# Side-chain swaps in a nanobody against a DUF2007 protein

The surface covered by this nanobody had two parts: a β-strand running into a short loop, and the largely nonpolar face of a helix. Both belonged to a DUF2007 domain-containing protein from Bacteroidota.

Target sequence: MSNWNSVFKTSIQHQAEIVKDVLLDNNIEAVLLNQKDSSYHFGSMEVKVEQSNVIKALKIIGDLDFS

Starting nanobody (VHH): EVQLVESGGGLVQPGGSLRLSCAASGFTFSDYFMSWVRQAPGKGLEWIGTIYGEGITFYNPSLKSLVTISRDNSKNTLYLQMNSLRAEDTATYYCAADKVLVAFSQVGLLEYWGQGTTVTVSS

Folding the sequences together gives this model.
Amino acid sequence: MSNWNSVFKTSIQHQAEIVKDVLLDNNIEAVLLNQKDSSYHFGSMEVKVEQSNVIKALKIIGDLDFS
Amino acid sequence: EVQLVESGGGLVQPGGSLRLSCAASGFTFSDYFMSWVRQAPGKGLEWIGTIYGEGITFYNPSLKSLVTISRDNSKNTLYLQMNSLRAEDTATYYCAADKVLVAFSQVGLLEYWGQGTTVTVSS
């Protein structure tokens, strides 16, 4: 397992899924980690990429509009 | 112990400019995403912008023409330059930090927060 770094954190699953899909569309392997506690519905979703892709991923994510 | 301390707030006239500072300690400043967030009286949190590394900067599109975020890693200090201030910019301005880029609509997830500094824009 390579060094995987979180590049995006949100409490909204749809946002995390969009980020993962956009990164994959740009040939950046990405995984979604759900850290929400289902009993209390707290916590966050994280999207992780390999360290070599962190800067590229951040630039892609920064162009997205979620509001 | 992580500390973020904002300063530079105060009373300013409409059309004026103000520079806020945030002094950081207790973590490796250069490894963190640093954000400015504001809250107008009676309103929710509004993300202003985030800076990472030596100059990767993300701005709220509504504020992009009015603000500039910078950091000085040798002084562990984050800056917010605000220009052409309006009454609607009256708010408490917070410095915040996270190891991860937090969704801009979800700033409540940011890990570390300062106490805030108050800016009042009034004639």

All structures and changes in binding came from computation on predicted interfaces, and none was measured. Residues are numbered sequentially along each chain, without an antibody numbering scheme.

At the start, the binder's CDR3 loop lay along target residues S6 to I12. Target K9 made backbone hydrogen bonds with binder L101 and A103 and a salt bridge with binder D98. On the helix, target L58 was surrounded by the binder's F33 (CDR1), Y52 and F58 (CDR2), and L101. Each mutant was built on and compared with the best design so far, called the template.

## V102->L and S105->P

Predicted affinity fell when V102->L and S105->P were made together in CDR3. Binder V102 had only grazed target K9, while S105 had hydrogen-bonded to target Q15. The mutant could not be placed reliably. Proline removes the hydroxyl and restricts the backbone, but its effect could not be separated from that of the larger leucine.

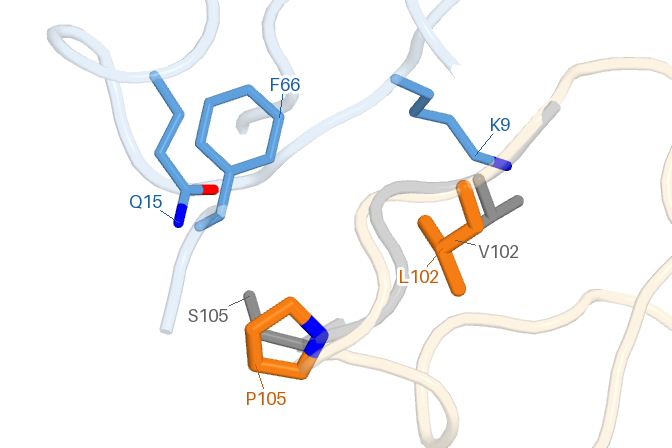
V102->L and S105->P beside target K9, Q15 and F66, with old side chains gray, new ones orange and target residues blue. In every panel, a dashed line is a polar contact in that particular model; the description keeps to bonds found in a majority of the models.

## A103->P and Q106->S

The calculation strongly disfavored A103->P with Q106->S. Binder A103 had rested against target F8 and T10 while pairing with the K9 backbone, and binder Q106 had hydrogen-bonded to target S11 and touched I12. No dependable complex emerged. Proline lacks the amide hydrogen used in strand pairing, and serine reaches less far than glutamine, so either swap could have been responsible.

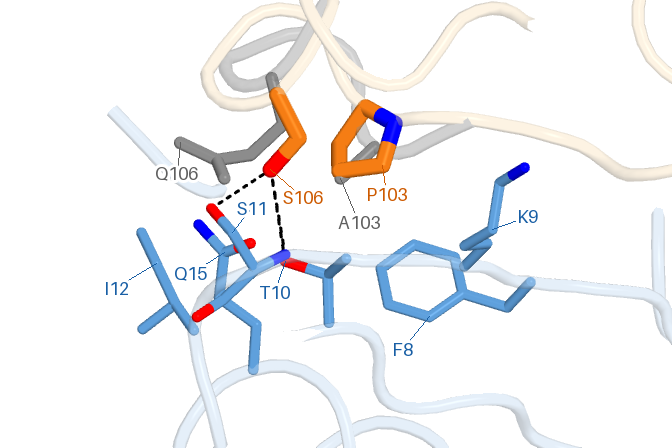
A103->P and Q106->S with target F8 through I12 and Q15.

## L101->S

L101->S was computed to be unfavorable. This binder leucine had linked both parts of the site, its backbone bonding to target K9 and its side chain meeting target L58 and I61. The mutant's binding mode was uncertain, but a small polar serine probably could not replace that nonpolar packing.

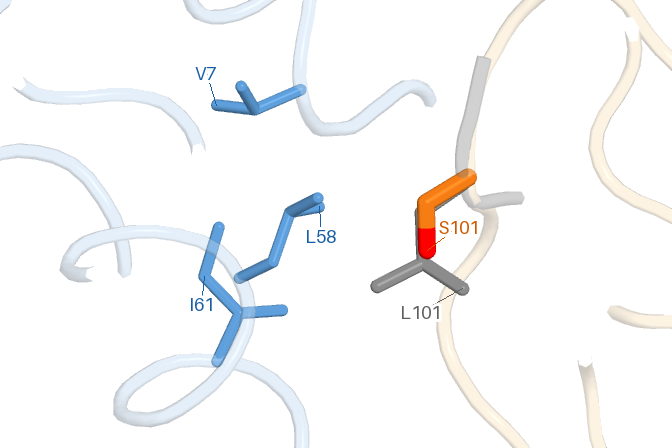
L101->S near target V7, L58 and I61.

## V100->T

With V100->T, predicted affinity rose sharply. The CDR3 valine had lain against target S6 through K9. Threonine kept the packing on S6 and K9, and added hydrogen bonds to the target's S6 side chain and the backbone of S6, V7 and F8. Because threonine resembles valine with a hydroxyl in place of a methyl, it probably satisfied the strand's polar groups without disturbing the fit. This mutant became the template.

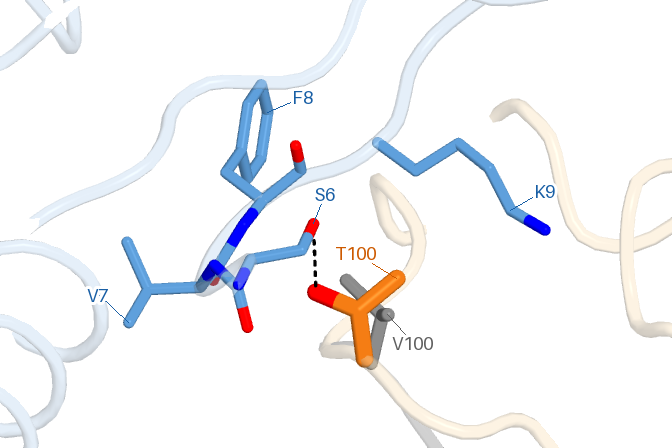
V100->T alongside target S6, V7, F8 and K9.

## L101->F

L101->F brought a large fall in predicted affinity. The backbone bond to target K9 survived, but the binder side chain left target L58 and met F8 and I61 instead. The rigid ring apparently fitted the space between strand and helix less well than branched leucine.

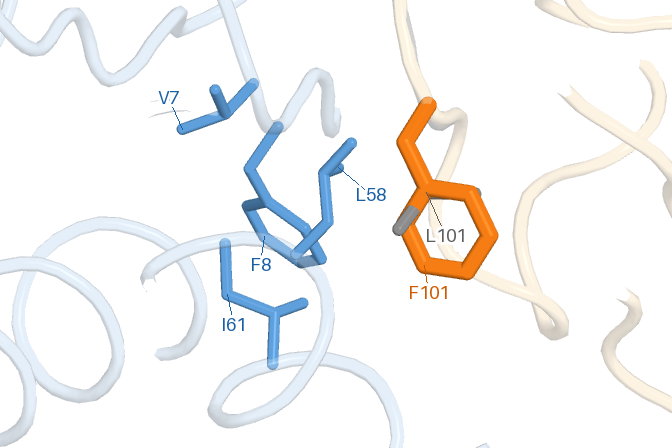
L101->F among target V7, F8, L58 and I61.

## I56->L and L109->N

Combining I56->L in CDR2 with L109->N in CDR3 was disfavored by the calculation. Binder residue 56 shifted from target I55 to L58 and K59. Binder L109 had covered target K9 and T10 and made a backbone hydrogen bond to K9, whereas asparagine scarcely reached that lysine. Binder Q106 gained contact with target T10. Lost packing at 109 was a plausible cause, though this mutant isolated neither swap.

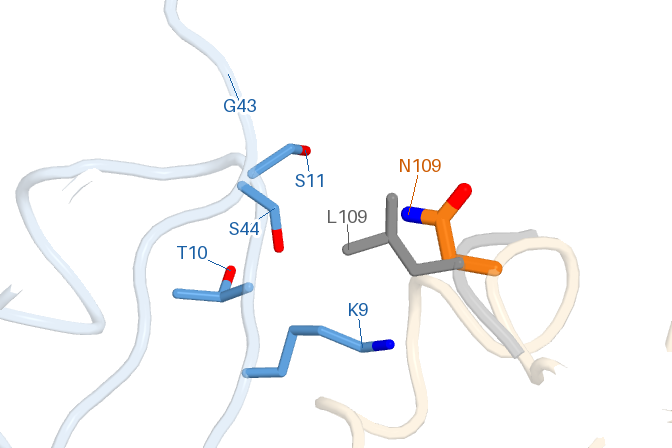
L109->N with target K9, T10, S11, G43 and S44.

## F58->S

Predicted affinity fell steeply with F58->S in CDR2. The binder's ring had lain over target L58 and G62, where glycine's lack of a side chain leaves room on the helix. No trustworthy arrangement was found for the mutant, whose serine was presumably too small and polar to cover that patch.

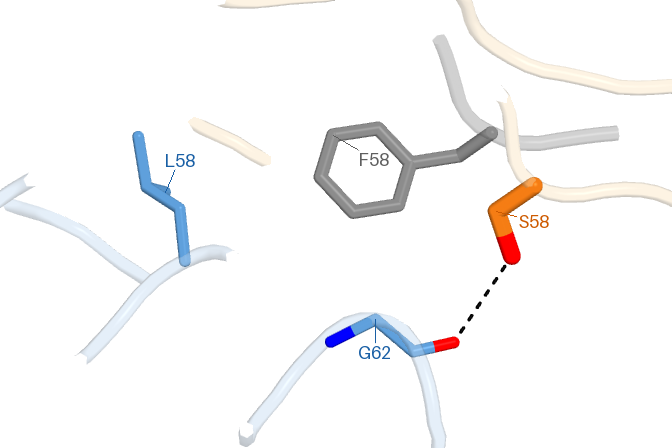
Binder F58->S opposite target L58 and G62.

## F58->H and V102->Q

The pair F58->H and V102->Q was computed to be highly unfavorable. In the template, binder F58 covered target L58 and G62, and binder V102 leaned on target K9. Both swaps put polar groups where nonpolar ones had packed, which may explain the result, but the mutant's contacts remained unresolved.

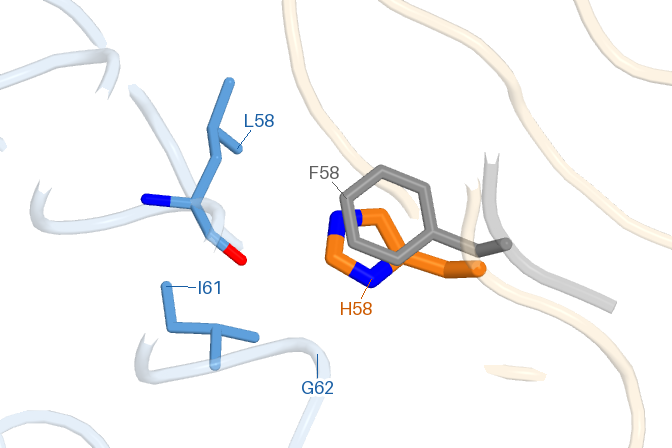
Binder F58->H near target L58, I61 and G62.

## D98->R and S105->D

D98->R with S105->D was strongly disfavored by the calculation. The swaps replaced the binder's salt-bridge partner for target K9 and its hydrogen-bond partner for target Q15, and left no credible binding geometry. Arginine would be expected to repel the lysine, although the new charge at 105 may also have contributed.

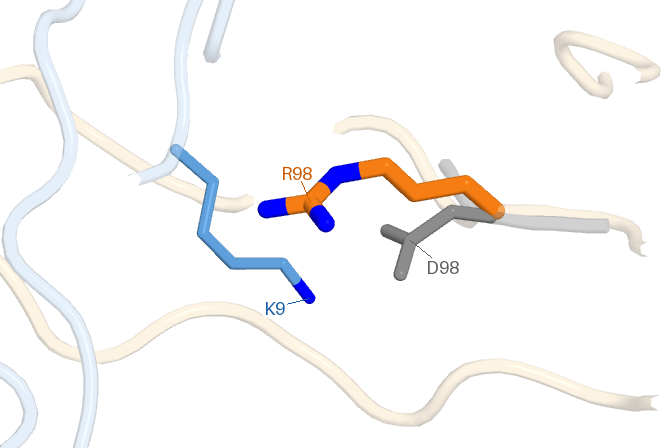
D98->R beside target K9, with the mutant laid onto the template's pose.

## L101->M

Predicted affinity dropped markedly with L101->M. Methionine preserved the backbone bond to target K9 but lost the packing against target L58, and binder A103 lost contact with target T10. Serine, phenylalanine and methionine had now all fared worse here, suggesting that leucine's shape mattered beyond its hydrophobicity.

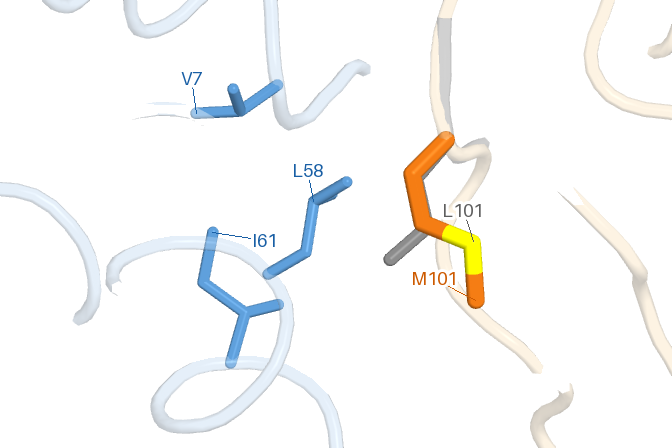
L101->M with target V7, L58 and I61.

## Y52->R

The CDR2 swap Y52->R was computed to be very unfavorable. Binder tyrosine had rested on target I55 and L58, and the arginine mutant could not be positioned with confidence. A flexible, charged side chain was probably a poor substitute for a ring against these aliphatic residues.

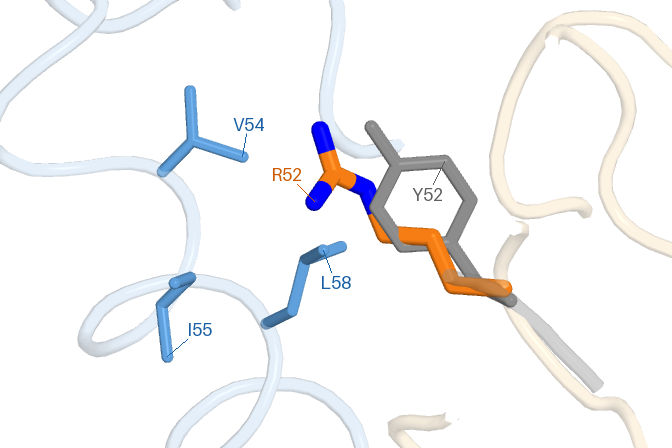
Y52->R facing target V54, I55 and L58.

## I56->F

I56->F lowered predicted affinity. Like leucine before it, the binder's phenylalanine exchanged contact with target I55 for L58 and K59. The ring may have been too bulky, but the contacts alone did not explain the loss.

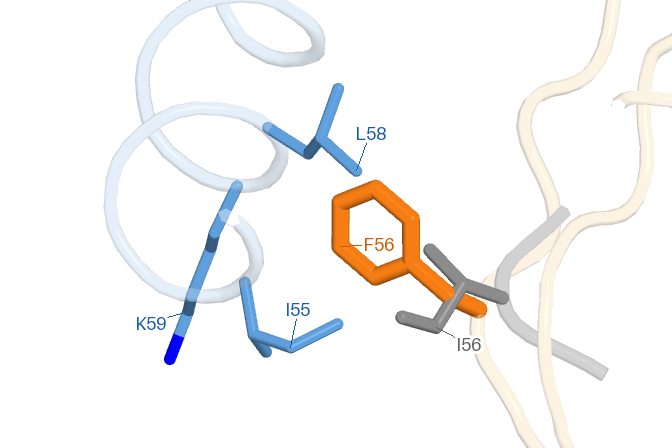
I56->F beside target I55, L58 and K59.

## L109->D

The calculation disfavored L109->D. Aspartate gave up leucine's packing on target K9 and T10 and its backbone hydrogen bond, and hardly touched K9 despite their opposite charges. Elsewhere, binder L101 gained target F8, binder F104 gained target F66, and binder Q106 traded target I12 for T10. These gains apparently did not compensate. As with asparagine, a short polar side chain seemed unable to cover the strand.

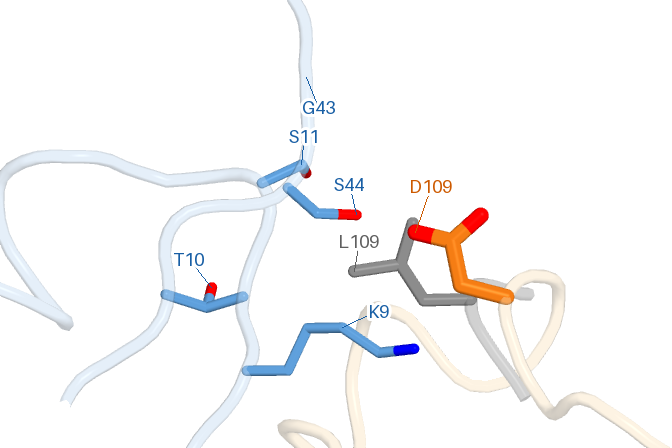
L109->D near target K9, T10, S11, G43 and S44.

## A103->N and Q106->Y

A large fall in predicted affinity followed A103->N with Q106->Y. Binder A103 had fitted against target F8, K9 and T10, and binder Q106 had bonded to target S11. The mutant gave no reliable structure for the complex. Asparagine may have crowded the paired backbones, or tyrosine may have disrupted the bonds to S11.

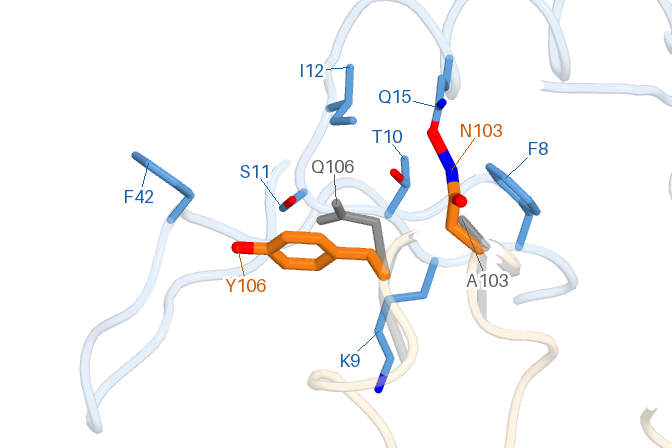
A103->N and Q106->Y with target F8 through I12, Q15 and F42.

## Q106->D

Q106->D was favored by the calculation. The binder's aspartate kept the hydrogen bonds to both the backbone and side chain of target S11, while shedding glutamine's packing on S11 and I12. No contact was added, so the gain may have reflected a carboxylate's strength as an acceptor, or the smaller cost of ordering a short side chain. The swap joined T100 in the template.

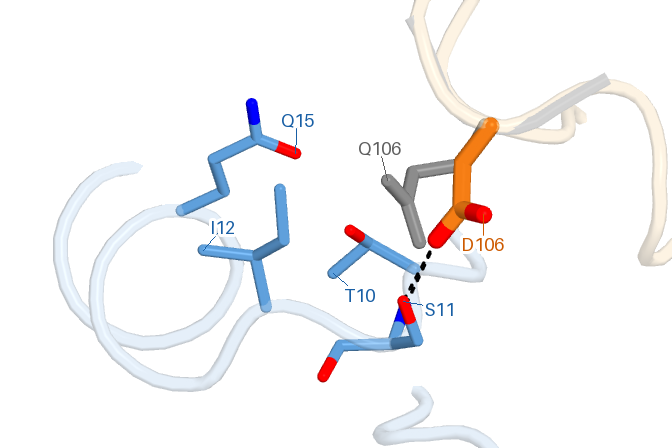
Q106->D beside target T10, S11, I12 and Q15.

## I56->L and F104->P

Predicted affinity rose when I56->L was paired with F104->P. Binder L56 again moved from target I55 to L58 and K59, while neither residue at binder position 104 held a lasting contact with the target. Proline may have stiffened CDR3 in a suitable shape, or leucine may have fitted the helix better. Neither was tested alone, and the same shift at 56 had appeared in disfavored mutants, so the credit remained unassigned. Both swaps entered the template.

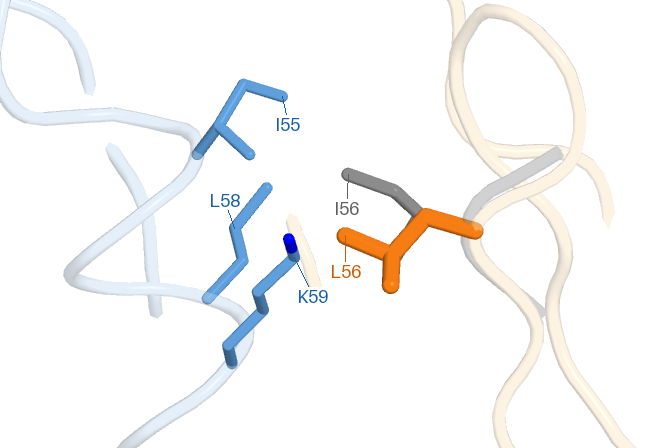
I56->L against target I55, L58 and K59.

## S105->H

S105->H left predicted affinity essentially unchanged. Histidine lost serine's hydrogen bond to target Q15, but lay against target F66 and S67 and bonded to the S67 backbone. Binder P104 also met F66. The new contacts at the target's C-terminus seemed only to offset the loss, and the template kept serine.

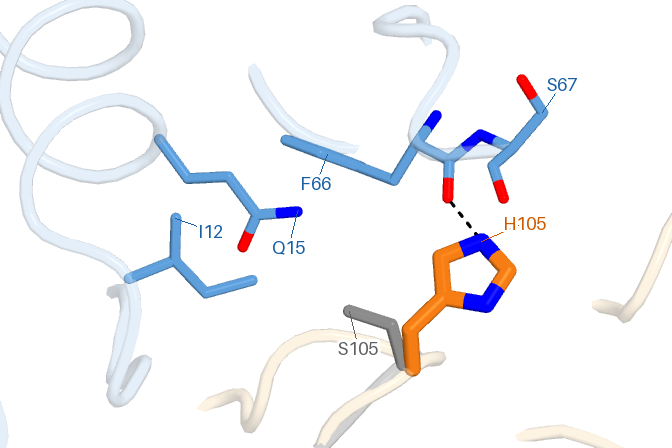
S105->H among target I12, Q15, F66 and S67.

## The final design

The best design carried I56->L, V100->T, F104->P and Q106->D. Its predicted affinity was far above that of the starting nanobody, and its interface was modelled with confidence.

Final sequence: EVQLVESGGGLVQPGGSLRLSCAASGFTFSDYFMSWVRQAPGKGLEWIGTIYGEGLTFYNPSLKSLVTISRDNSKNTLYLQMNSLRAEDTATYYCAADKTLVAPSDVGLLEYWGQGTTVTVSS

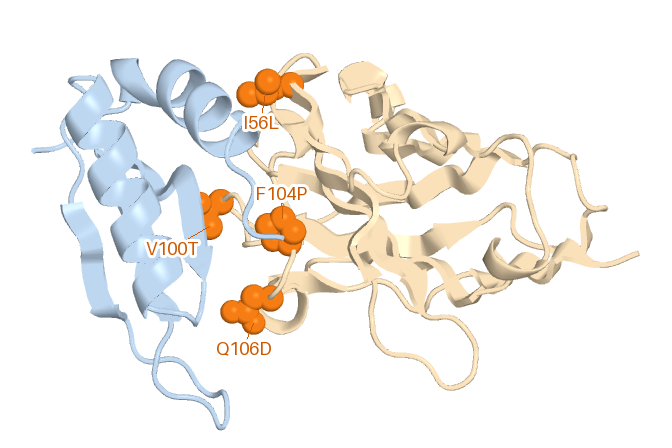
The final complex, with the target pale blue, the binder pale orange and the side chains that differ from the start as orange spheres.

## What the predictions favored

Along the target strand, the predictions favored a CDR3 that paired its backbone with K9 through binder L101 and A103, with D98 supplying the opposite charge. Compact hydrogen-bonding side chains suited the two ends: threonine at binder position 100 for target S6 to F8, and aspartate at 106 for target S11. Leucine was preferred at 109, over target K9 and T10, and especially at 101, where it reached the helix. Position 105 accepted serine or histidine.

On the helix, the predictions favored nonpolar cover around target L58, including the rings of binder Y52 and F58; binder F33 also lay there but was never varied. Binder L56 and P104 were supported only as a pair.

The calculation argued against polar or charged replacements for the CDR2 rings, phenylalanine at 56, short polar residues at 109 and every tested alternative at 101. Reversing the charge at 98 and replacing the small alanine at 103 also looked costly, although that evidence came only from double mutants.